Engineer: The target is a STAS/SEC14 domain-containing protein from Gammaproteobacteria, possibly just one domain of it. Its sequence is: MERIGDIGVFRLEGESRLEPAVKRVAEAIHDARELGLRKLMVVTSGLTGLGPLTVADRLGMVREWAEATQGRLVMAMVTHPDLIDPERFGVVAAASFGLHGNVFTSEAPALDWLGEQP

The starting minibinder is: HKKKKISKLERKFERLKRKINKLLSDEEEYEEEEEDEEADEEEREIREALIEAKDLAKNYLKSGNVKGLRNIIKLMKLLIRKLKKLRKARKKQ

Co-folded model of the target and the binder:
């Protein structure tokens, strides 16, 4: 797994459907935990083909990711602005399932935010 | 003091529970014969999410999980807002 200091980095690029992409992120979460990492940046700004995300889509993905973290990993997502809900639904839902996370449109602020986490 | 924080959050949960129950009973326009049953799919998803959130809130309250209860209350509020926006948009059509 790529690293920037104590932060794991996982990148997805190319055309993908939602379900495979969600599964790949869950696998990266598992890998980060096995390495003993506490911080993960996931970069999905290179993904295409996901289409519009429904409420059910957003709940399903953060529920799966929260379960994979087991409360042991802080996550930052770096993704397209079009995939970020204006009310930040994914961040709120993730917190409800025990996943401490945030969402960004570029890597620098994501790394800064992760660096501020314990 | 944990007991004081839980009691405050419990009162918030009870108010939201009553609001959710009222919102779910006021959607009679979906009485099966209306023309846009596919348009109700997103509303159905939000309604199911609200039911699940109520159950999670009960579990957090029973276990004394202040952080979990606080976070699930935020989610319930956001789901209520999304439901109201969805219904408002449908009335303008």
């Amino acid at each position: 797994m790529e690293r920037i200091g104590d932060i794991g980095v996982f990148r997805l690029e190319g055309e993908s459907r939602l379900e495979p992409a969600v599964k790949r992120v869950a696998e990266a979460i598992h890998d980060a935990r096995e390495l003993g990492l506490r911080k993960l940046m996931v970069v999905t700004s290179g993904l295409t083909g996901l289409g519009p995300l429904t409420v059910a889509d957003r709940l399903g993905m953060v529920r799966e990711w929260a379960e994979a973290t087991q409360g042991r990993l802080v996550m930052a997502m770096v993704t397209h602005p079009d995939l970020i809900d204006p009310e930040r639904f994914g961040v709120v839902a993730a917190a409800s399932f025990g996943l401490h996370g945030n969402v960004f449109t570029s890597e620098a602020p994501a790394l800064d935010w992760l660096g501020e986490q314990p | 003091h944990k007991k004081k924080k839980i009691s405050k959050l419990e009162r918030k949960f009870e108010r939201l529970k009553r609001k959710i129950n009222k919102l779910l009973s006021d959607e009679e326009e979906y009485e099966e014969e209306e023309e846009d049953e596919e348009a109700d799919e997103e509303e159905r998803e939000i309604r199911e999410a609200l039911i699940e959130a109520k159950d999670l809130a009960k579990n957090y309250l029973k276990s004394g999980n202040v952080k979990g209860l606080r976070n699930i209350i935020k989610l319930m509020k956001l789901l209520i807002r999304k439901l109201k926006k969805l219904r408002k948009a449908r009335k303008k059509q």

What is the site like?

Analyst: It is a largely hydrophobic, helical patch with charged residues alongside, facing the binder's third and fourth helices. The structures and binding outcomes here are a model's predictions, and none is measured. Each design mutates the best so far, the parent.

Engineer: Binder Leu75, in helix 4, packs on target Phe89, Ala93 and Ser96. Predict the outcome of glutamine in place of Leu75.

Analyst: Complex formation is predicted to be strongly disfavoured. No reliable pose emerges, probably because a polar amide suits this greasy surface poorly.

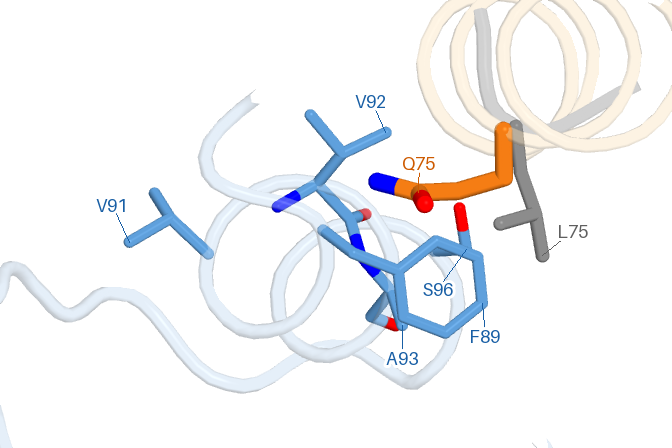
Glutamine (orange) in place of Leu75 (gray), overlaid on the parent's pose, with target Phe89, Val92, Ala93 and Ser96 in blue. The close-ups each come from a single predicted structure, whose polar contacts are dashed; the description keeps to bonds found in a majority of the models.

Engineer: Asn71, in helix 4, touches target Ala95 and makes a backbone hydrogen bond to Ser96. What's the binding outcome of tyrosine in place of Asn71?

Analyst: A predicted improvement, so this becomes the parent. Tyrosine keeps those interactions and also packs against Ser96. Its broad ring probably covers these small residues better.

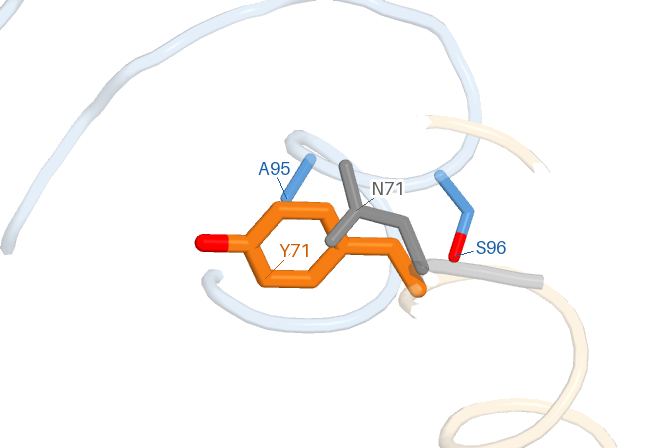
Tyrosine in place of Asn71, with target Ala95 and Ser96.

Engineer: Leu78, in helix 4, rests on target Glu87, Phe89 and Val92. Tell me if asparagine in place of Leu78 compromises binding.

Analyst: Yes, severely, in the prediction. The binder adopts a different pose, with Asn78 hydrogen bonding to target Ser96. Losing the hydrophobic side chain probably undermines the original arrangement.

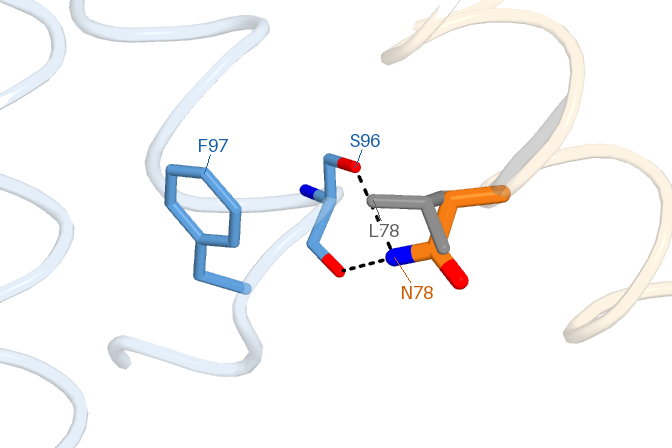
Asparagine in place of Leu78, with the parent overlaid on the new pose, near target Ser96 and Phe97.

Engineer: In helix 3, Ala49 grazes target Leu59, and Leu56 contacts target Phe97. Predict the outcome of aspartate in place of Ala49 with phenylalanine in place of Leu56.

Analyst: Complex formation is predicted to be heavily disfavoured, with no dependable pose. A charge beside target Leu59 could be costly, as could the larger ring, but this design cannot separate them.

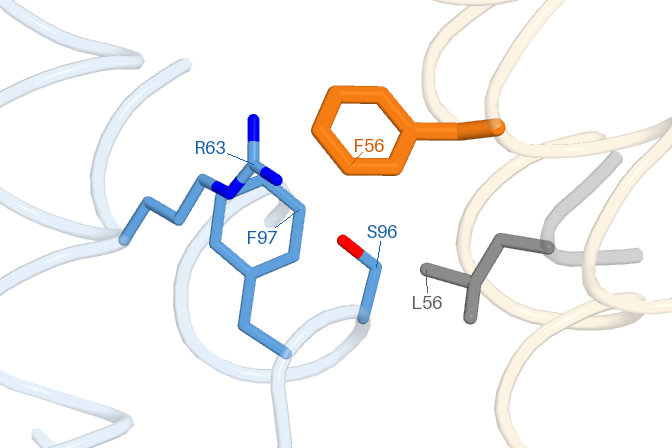
Phenylalanine in place of Leu56, with target Arg63, Ser96 and Phe97.

Engineer: In the parent, Leu75 sits against target Phe89, Val92, Ala93 and Ser96. What's the binding outcome of tryptophan in place of Leu75?

Analyst: A large predicted reduction, and the model cannot place the binder confidently. Tryptophan is probably too bulky. Together with glutamine, it suggests that both size and hydrophobicity matter here.

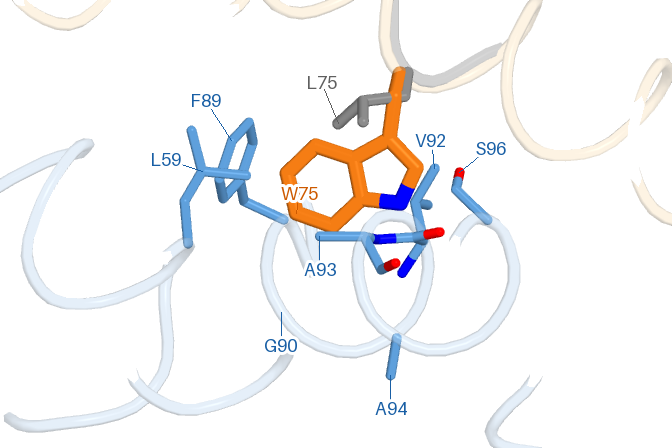
Tryptophan in place of Leu75, overlaid on the parent's pose, with target Leu59, Phe89, Val92, Ala93 and Ser96.

Engineer: Tell me if phenylalanine in place of Leu56, the residue against target Phe97, compromises binding by itself.

Analyst: Yes, predicted binding is weaker. The ring still meets Phe97, and binder Leu75 now does too, so the contacts don't explain the loss. The earlier pair fares much worse, which suggests Asp49 adds harm.

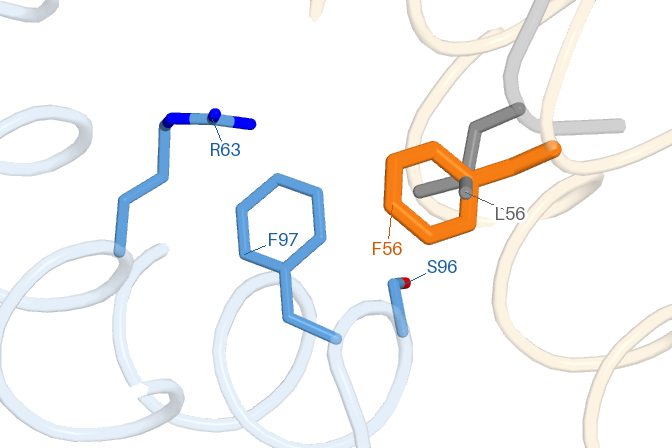
Phenylalanine in place of Leu56, beside target Arg63, Ser96 and Phe97.

Engineer: Ala49 lightly touches target Leu59, while Tyr71 covers target Ala95 and Ser96. Predict the outcome of leucine in place of Ala49 with valine in place of Tyr71.

Analyst: Complex formation is predicted to be sharply disfavoured, and no convincing pose remains. Leucine may crowd the interface, or valine may cover too little of it.

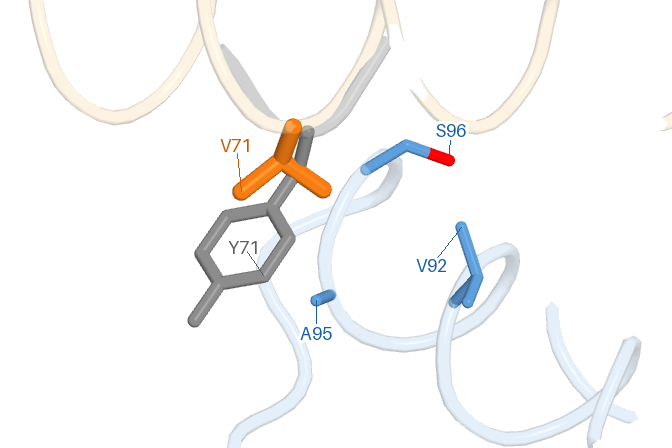
Valine in place of Tyr71, with target Val92, Ala95 and Ser96.

Engineer: Near Tyr71 and its contacts with target Ala95 and Ser96, binder Lys74 leans on target Val92. What's the binding outcome of phenylalanine in place of Tyr71 with methionine in place of Lys74?

Analyst: No meaningful predicted shift, so the parent stays. Both keep their contacts, including the backbone hydrogen bond to Ser96. The tyrosine hydroxyl and lysine charge look dispensable, unless their effects cancel.

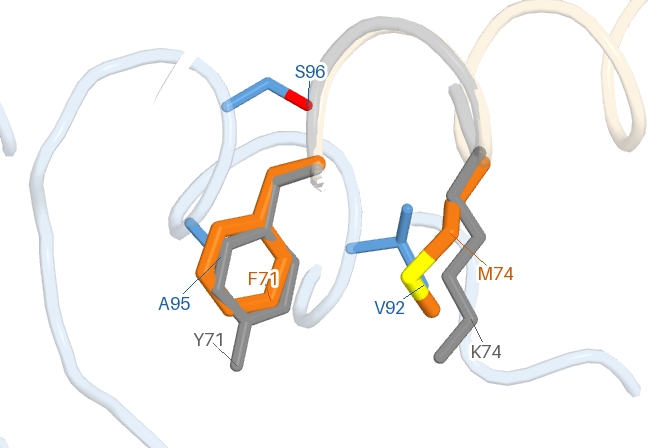
Phenylalanine in place of Tyr71 and methionine in place of Lys74, with target Val92, Ala95 and Ser96.

Engineer: In helix 3, Glu41 has no lasting target contact, and Glu52 forms a salt bridge with target Arg63. Tell me if lysine in place of Glu41 with isoleucine in place of Glu52 compromises binding.

Analyst: Yes, predicted binding is badly compromised. Lys41 makes no lasting contact either, and Ile52 only brushes Arg63. The lost salt bridge is the likelier cause, though the charge reversal may contribute.

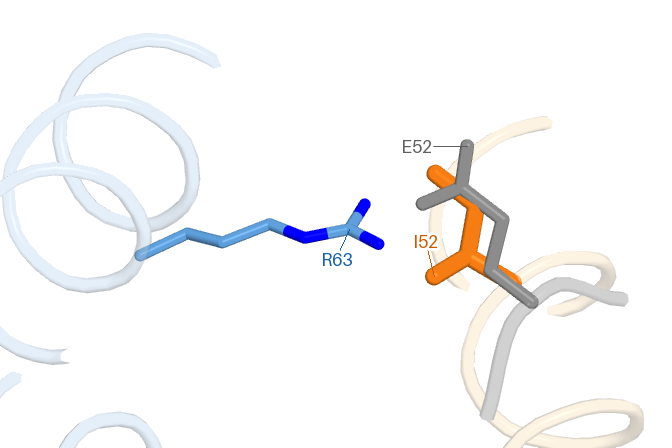
Isoleucine in place of Glu52, with target Arg63.

Engineer: Leu79, in helix 4, packs against target Phe89. Predict the outcome of tyrosine in place of Leu79.

Analyst: Complex formation is predicted to be strongly disfavoured, with no trustworthy pose. There may be no room for a longer, rigid side chain with a polar tip.

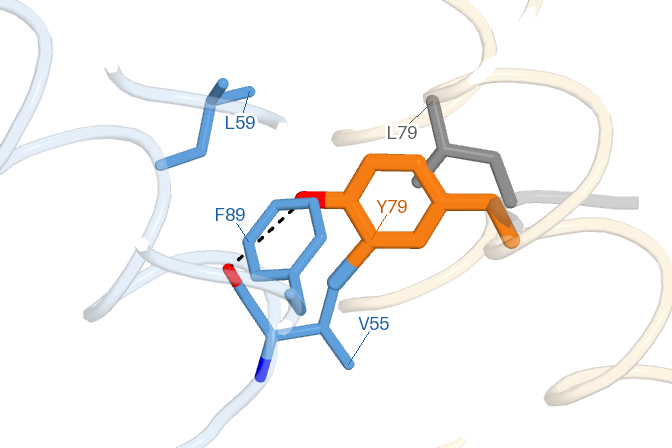
Tyrosine in place of Leu79, with target Val55, Leu59 and Phe89.

Engineer: Tyr71 still lies over target Ala95 and Ser96. What's the binding outcome of glutamine in place of Tyr71?

Analyst: A large predicted reduction. Glutamine keeps the Ala95 contact and the backbone hydrogen bond but loses the packing on Ser96. Like the original asparagine, it lacks the flat ring that seems to suit this spot.

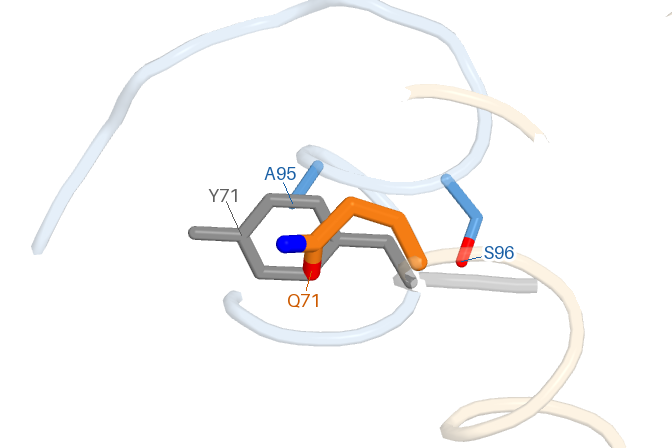
Glutamine in place of Tyr71, with target Ala95 and Ser96.

Engineer: Ile72, in helix 4, only skims target Ser96. Tell me if alanine in place of Ile72 compromises binding.

Analyst: It doesn't; it strengthens predicted binding and becomes the parent. Ala72 also just skims Ser96, but binder Glu52 gains packing on target Phe97. Removing bulk may let the helices settle differently against the target.

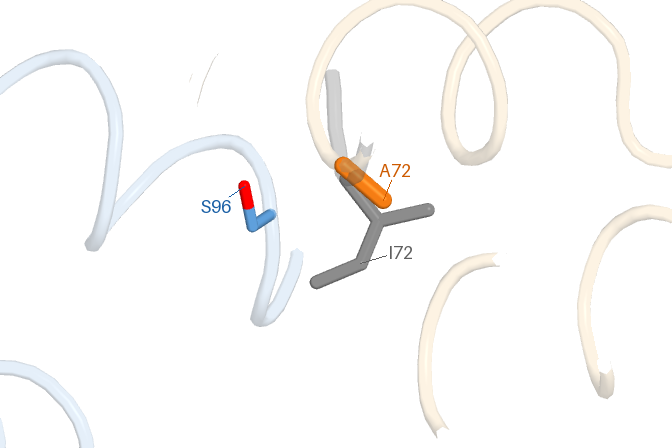
Alanine in place of Ile72, with target Ser96.

Engineer: Ile46, in helix 3, contacts target Val55. Arg81, in helix 4, packs and forms a salt bridge with target Glu87. Predict the outcome of leucine in place of Ile46 with lysine in place of Arg81.

Analyst: The pair is predicted to leave complex formation essentially unaffected, and the parent stays. The same contacts persist, probably because each mutation preserves the chemistry, hydrophobic or positive.

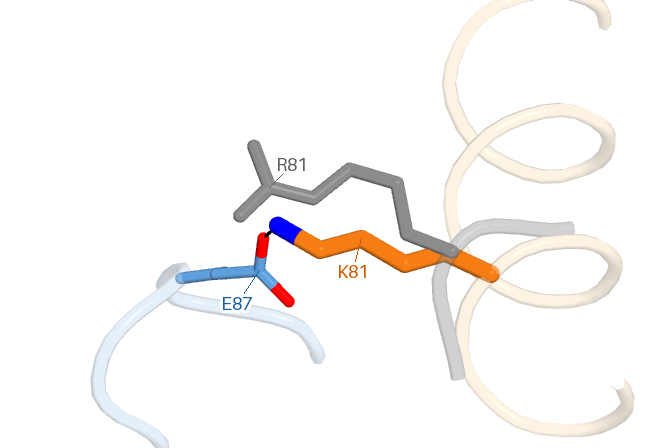
Lysine in place of Arg81, with target Glu87.

Engineer: Glu45, in helix 3, rests on target Ala56, and Lys85, in helix 4, hardly reaches target Glu87. What's the binding outcome of alanine in place of Glu45 with arginine in place of Lys85?

Analyst: A predicted improvement, and both carry forward. Ala45 keeps its contact, while Arg85 forms a salt bridge with Glu87. Binder Glu42 now packs on target Val55 and hydrogen bonds to the backbone of target Val55 and Ala56. Arginine's reach and the room alanine leaves could each help, but neither is isolated.

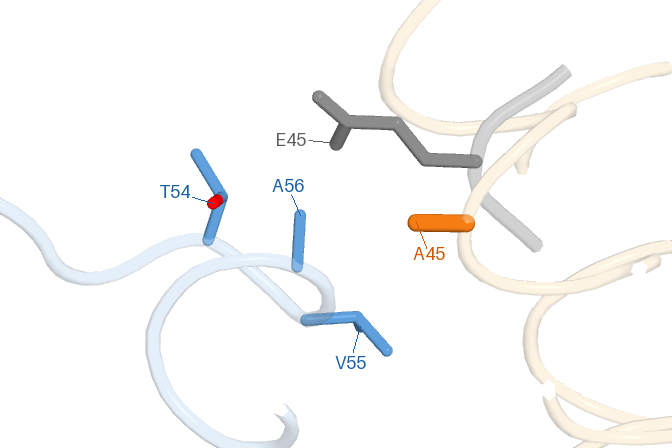
Alanine in place of Glu45, with target Thr54, Val55 and Ala56.

Engineer: Arg47, in helix 3, makes no steady target contact, whereas Leu75 packs on target Phe89, Ala93 and Ser96. Tell me if aspartate in place of Arg47 with alanine in place of Leu75 compromises binding.

Analyst: Yes, predicted binding falls. Asp47 stays clear of the target, and Ala75 only grazes target Phe89, Val92 and Ser96. Target Ser96 also loses its packing with binder Leu56 and its backbone hydrogen bond with Tyr71. Alanine probably underfills the space, though Asp47 may share the blame.

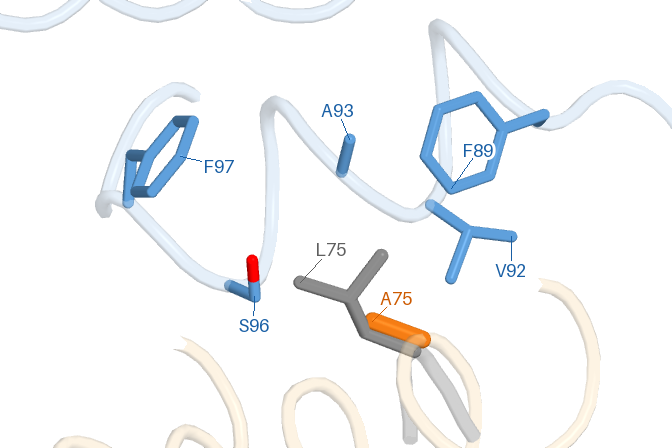
Alanine in place of Leu75, with target Phe89, Val92, Ala93, Ser96 and Phe97.

Engineer: Ala53, in helix 3, has no consistent target contact, and Leu78 meets target Glu87, Phe89 and Val92. Predict the outcome of phenylalanine in place of Ala53 with isoleucine in place of Leu78.

Analyst: Complex formation is predicted to be disfavoured. Phe53 reaches target Leu59 and Phe97, but Ile78 misses Phe89. Binder Ala49 loses Leu59, Glu52 loses Phe97, and Glu42 loses its hydrogen bond to target Ala56. Either mutation could disturb the fit.

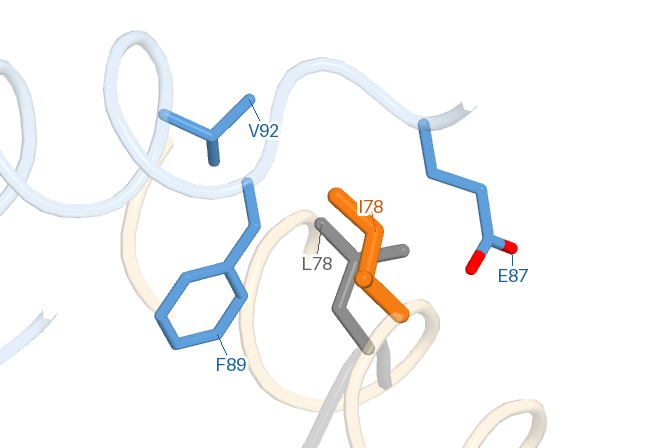
Isoleucine in place of Leu78, with target Glu87, Phe89 and Val92.

Engineer: What's the binding outcome of phenylalanine in place of Ala53 alone, where the parent has no steady contact?

Analyst: A predicted reduction, so isoleucine isn't needed to explain the previous loss. The ring again meets target Leu59 and Phe97, and binder Leu75 gains target Val92. However, Glu42 loses target Thr54 and its hydrogen bond to Ala56, and Ala45 loses that alanine too. The ring may prop helix 3 away.

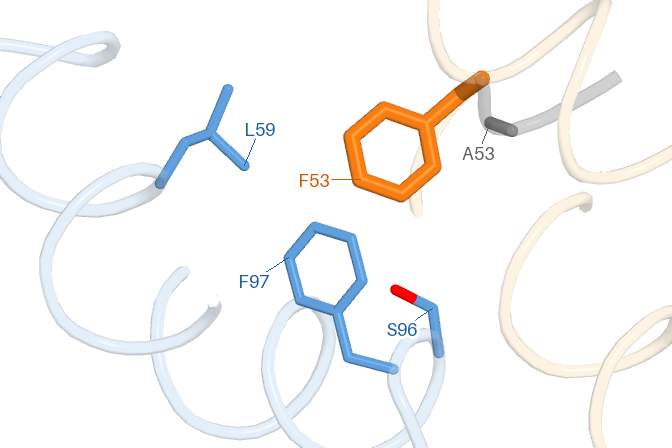
Phenylalanine in place of Ala53, with target Leu59, Ser96 and Phe97.

Engineer: Lys88, in helix 4, has no lasting contact with the target. Tell me if alanine in place of Lys88 compromises binding.

Analyst: No, predicted binding is intact and about the same, so the parent stays. Alanine makes no steady contact either, suggesting this position lies outside the interface.

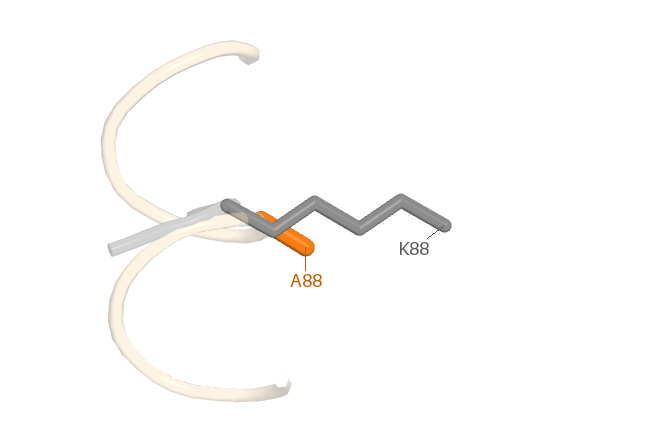
Alanine in place of Lys88, with no target residue close enough to show.

Engineer: Which design is best overall?

Analyst: The one with Ala45, Tyr71, Ala72 and Arg85. It is predicted to bind far better than the start, with a confidently modelled interface. Its sequence is: HKKKKISKLERKFERLKRKINKLLSDEEEYEEEEEDEEADEEERAIREALIEAKDLAKNYLKSGNVKGLRYAIKLMKLLIRKLKRLRKARKKQ

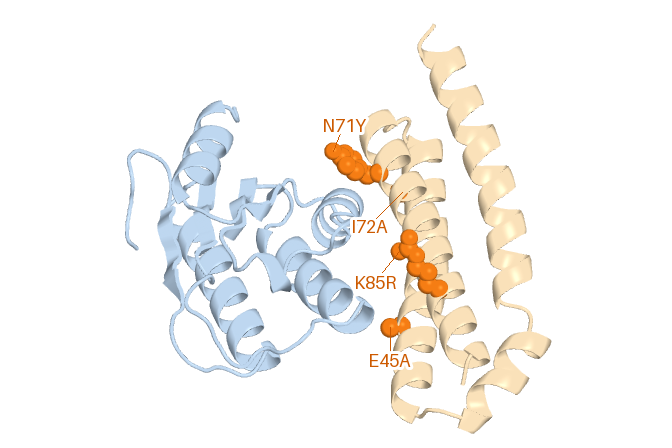
The final complex, with the target pale blue, the binder pale orange and the mutated side chains as orange spheres.

Engineer: What does this target want from a binder?

Analyst: The predictions favour leucines at binder positions 75, 78 and 79 around target Phe89, another at 56 against target Phe97, and an aromatic ring at 71 over target Ala95 and Ser96. Alanine suits 53 and 72, and the best design also has it at 45 and 49.

Around that core, they appear to favour binder Glu52 opposite target Arg63, positive side chains at 81, 82 and 85 facing target Glu87, an aliphatic residue at 46 on target Val55, and Glu42 reaching the nearby target backbone. They argue against polar amides at 71, 75 or 78, large rings at 53, 56, 75 or 79, and probably against shrinking Leu75 or giving up Glu52's salt bridge.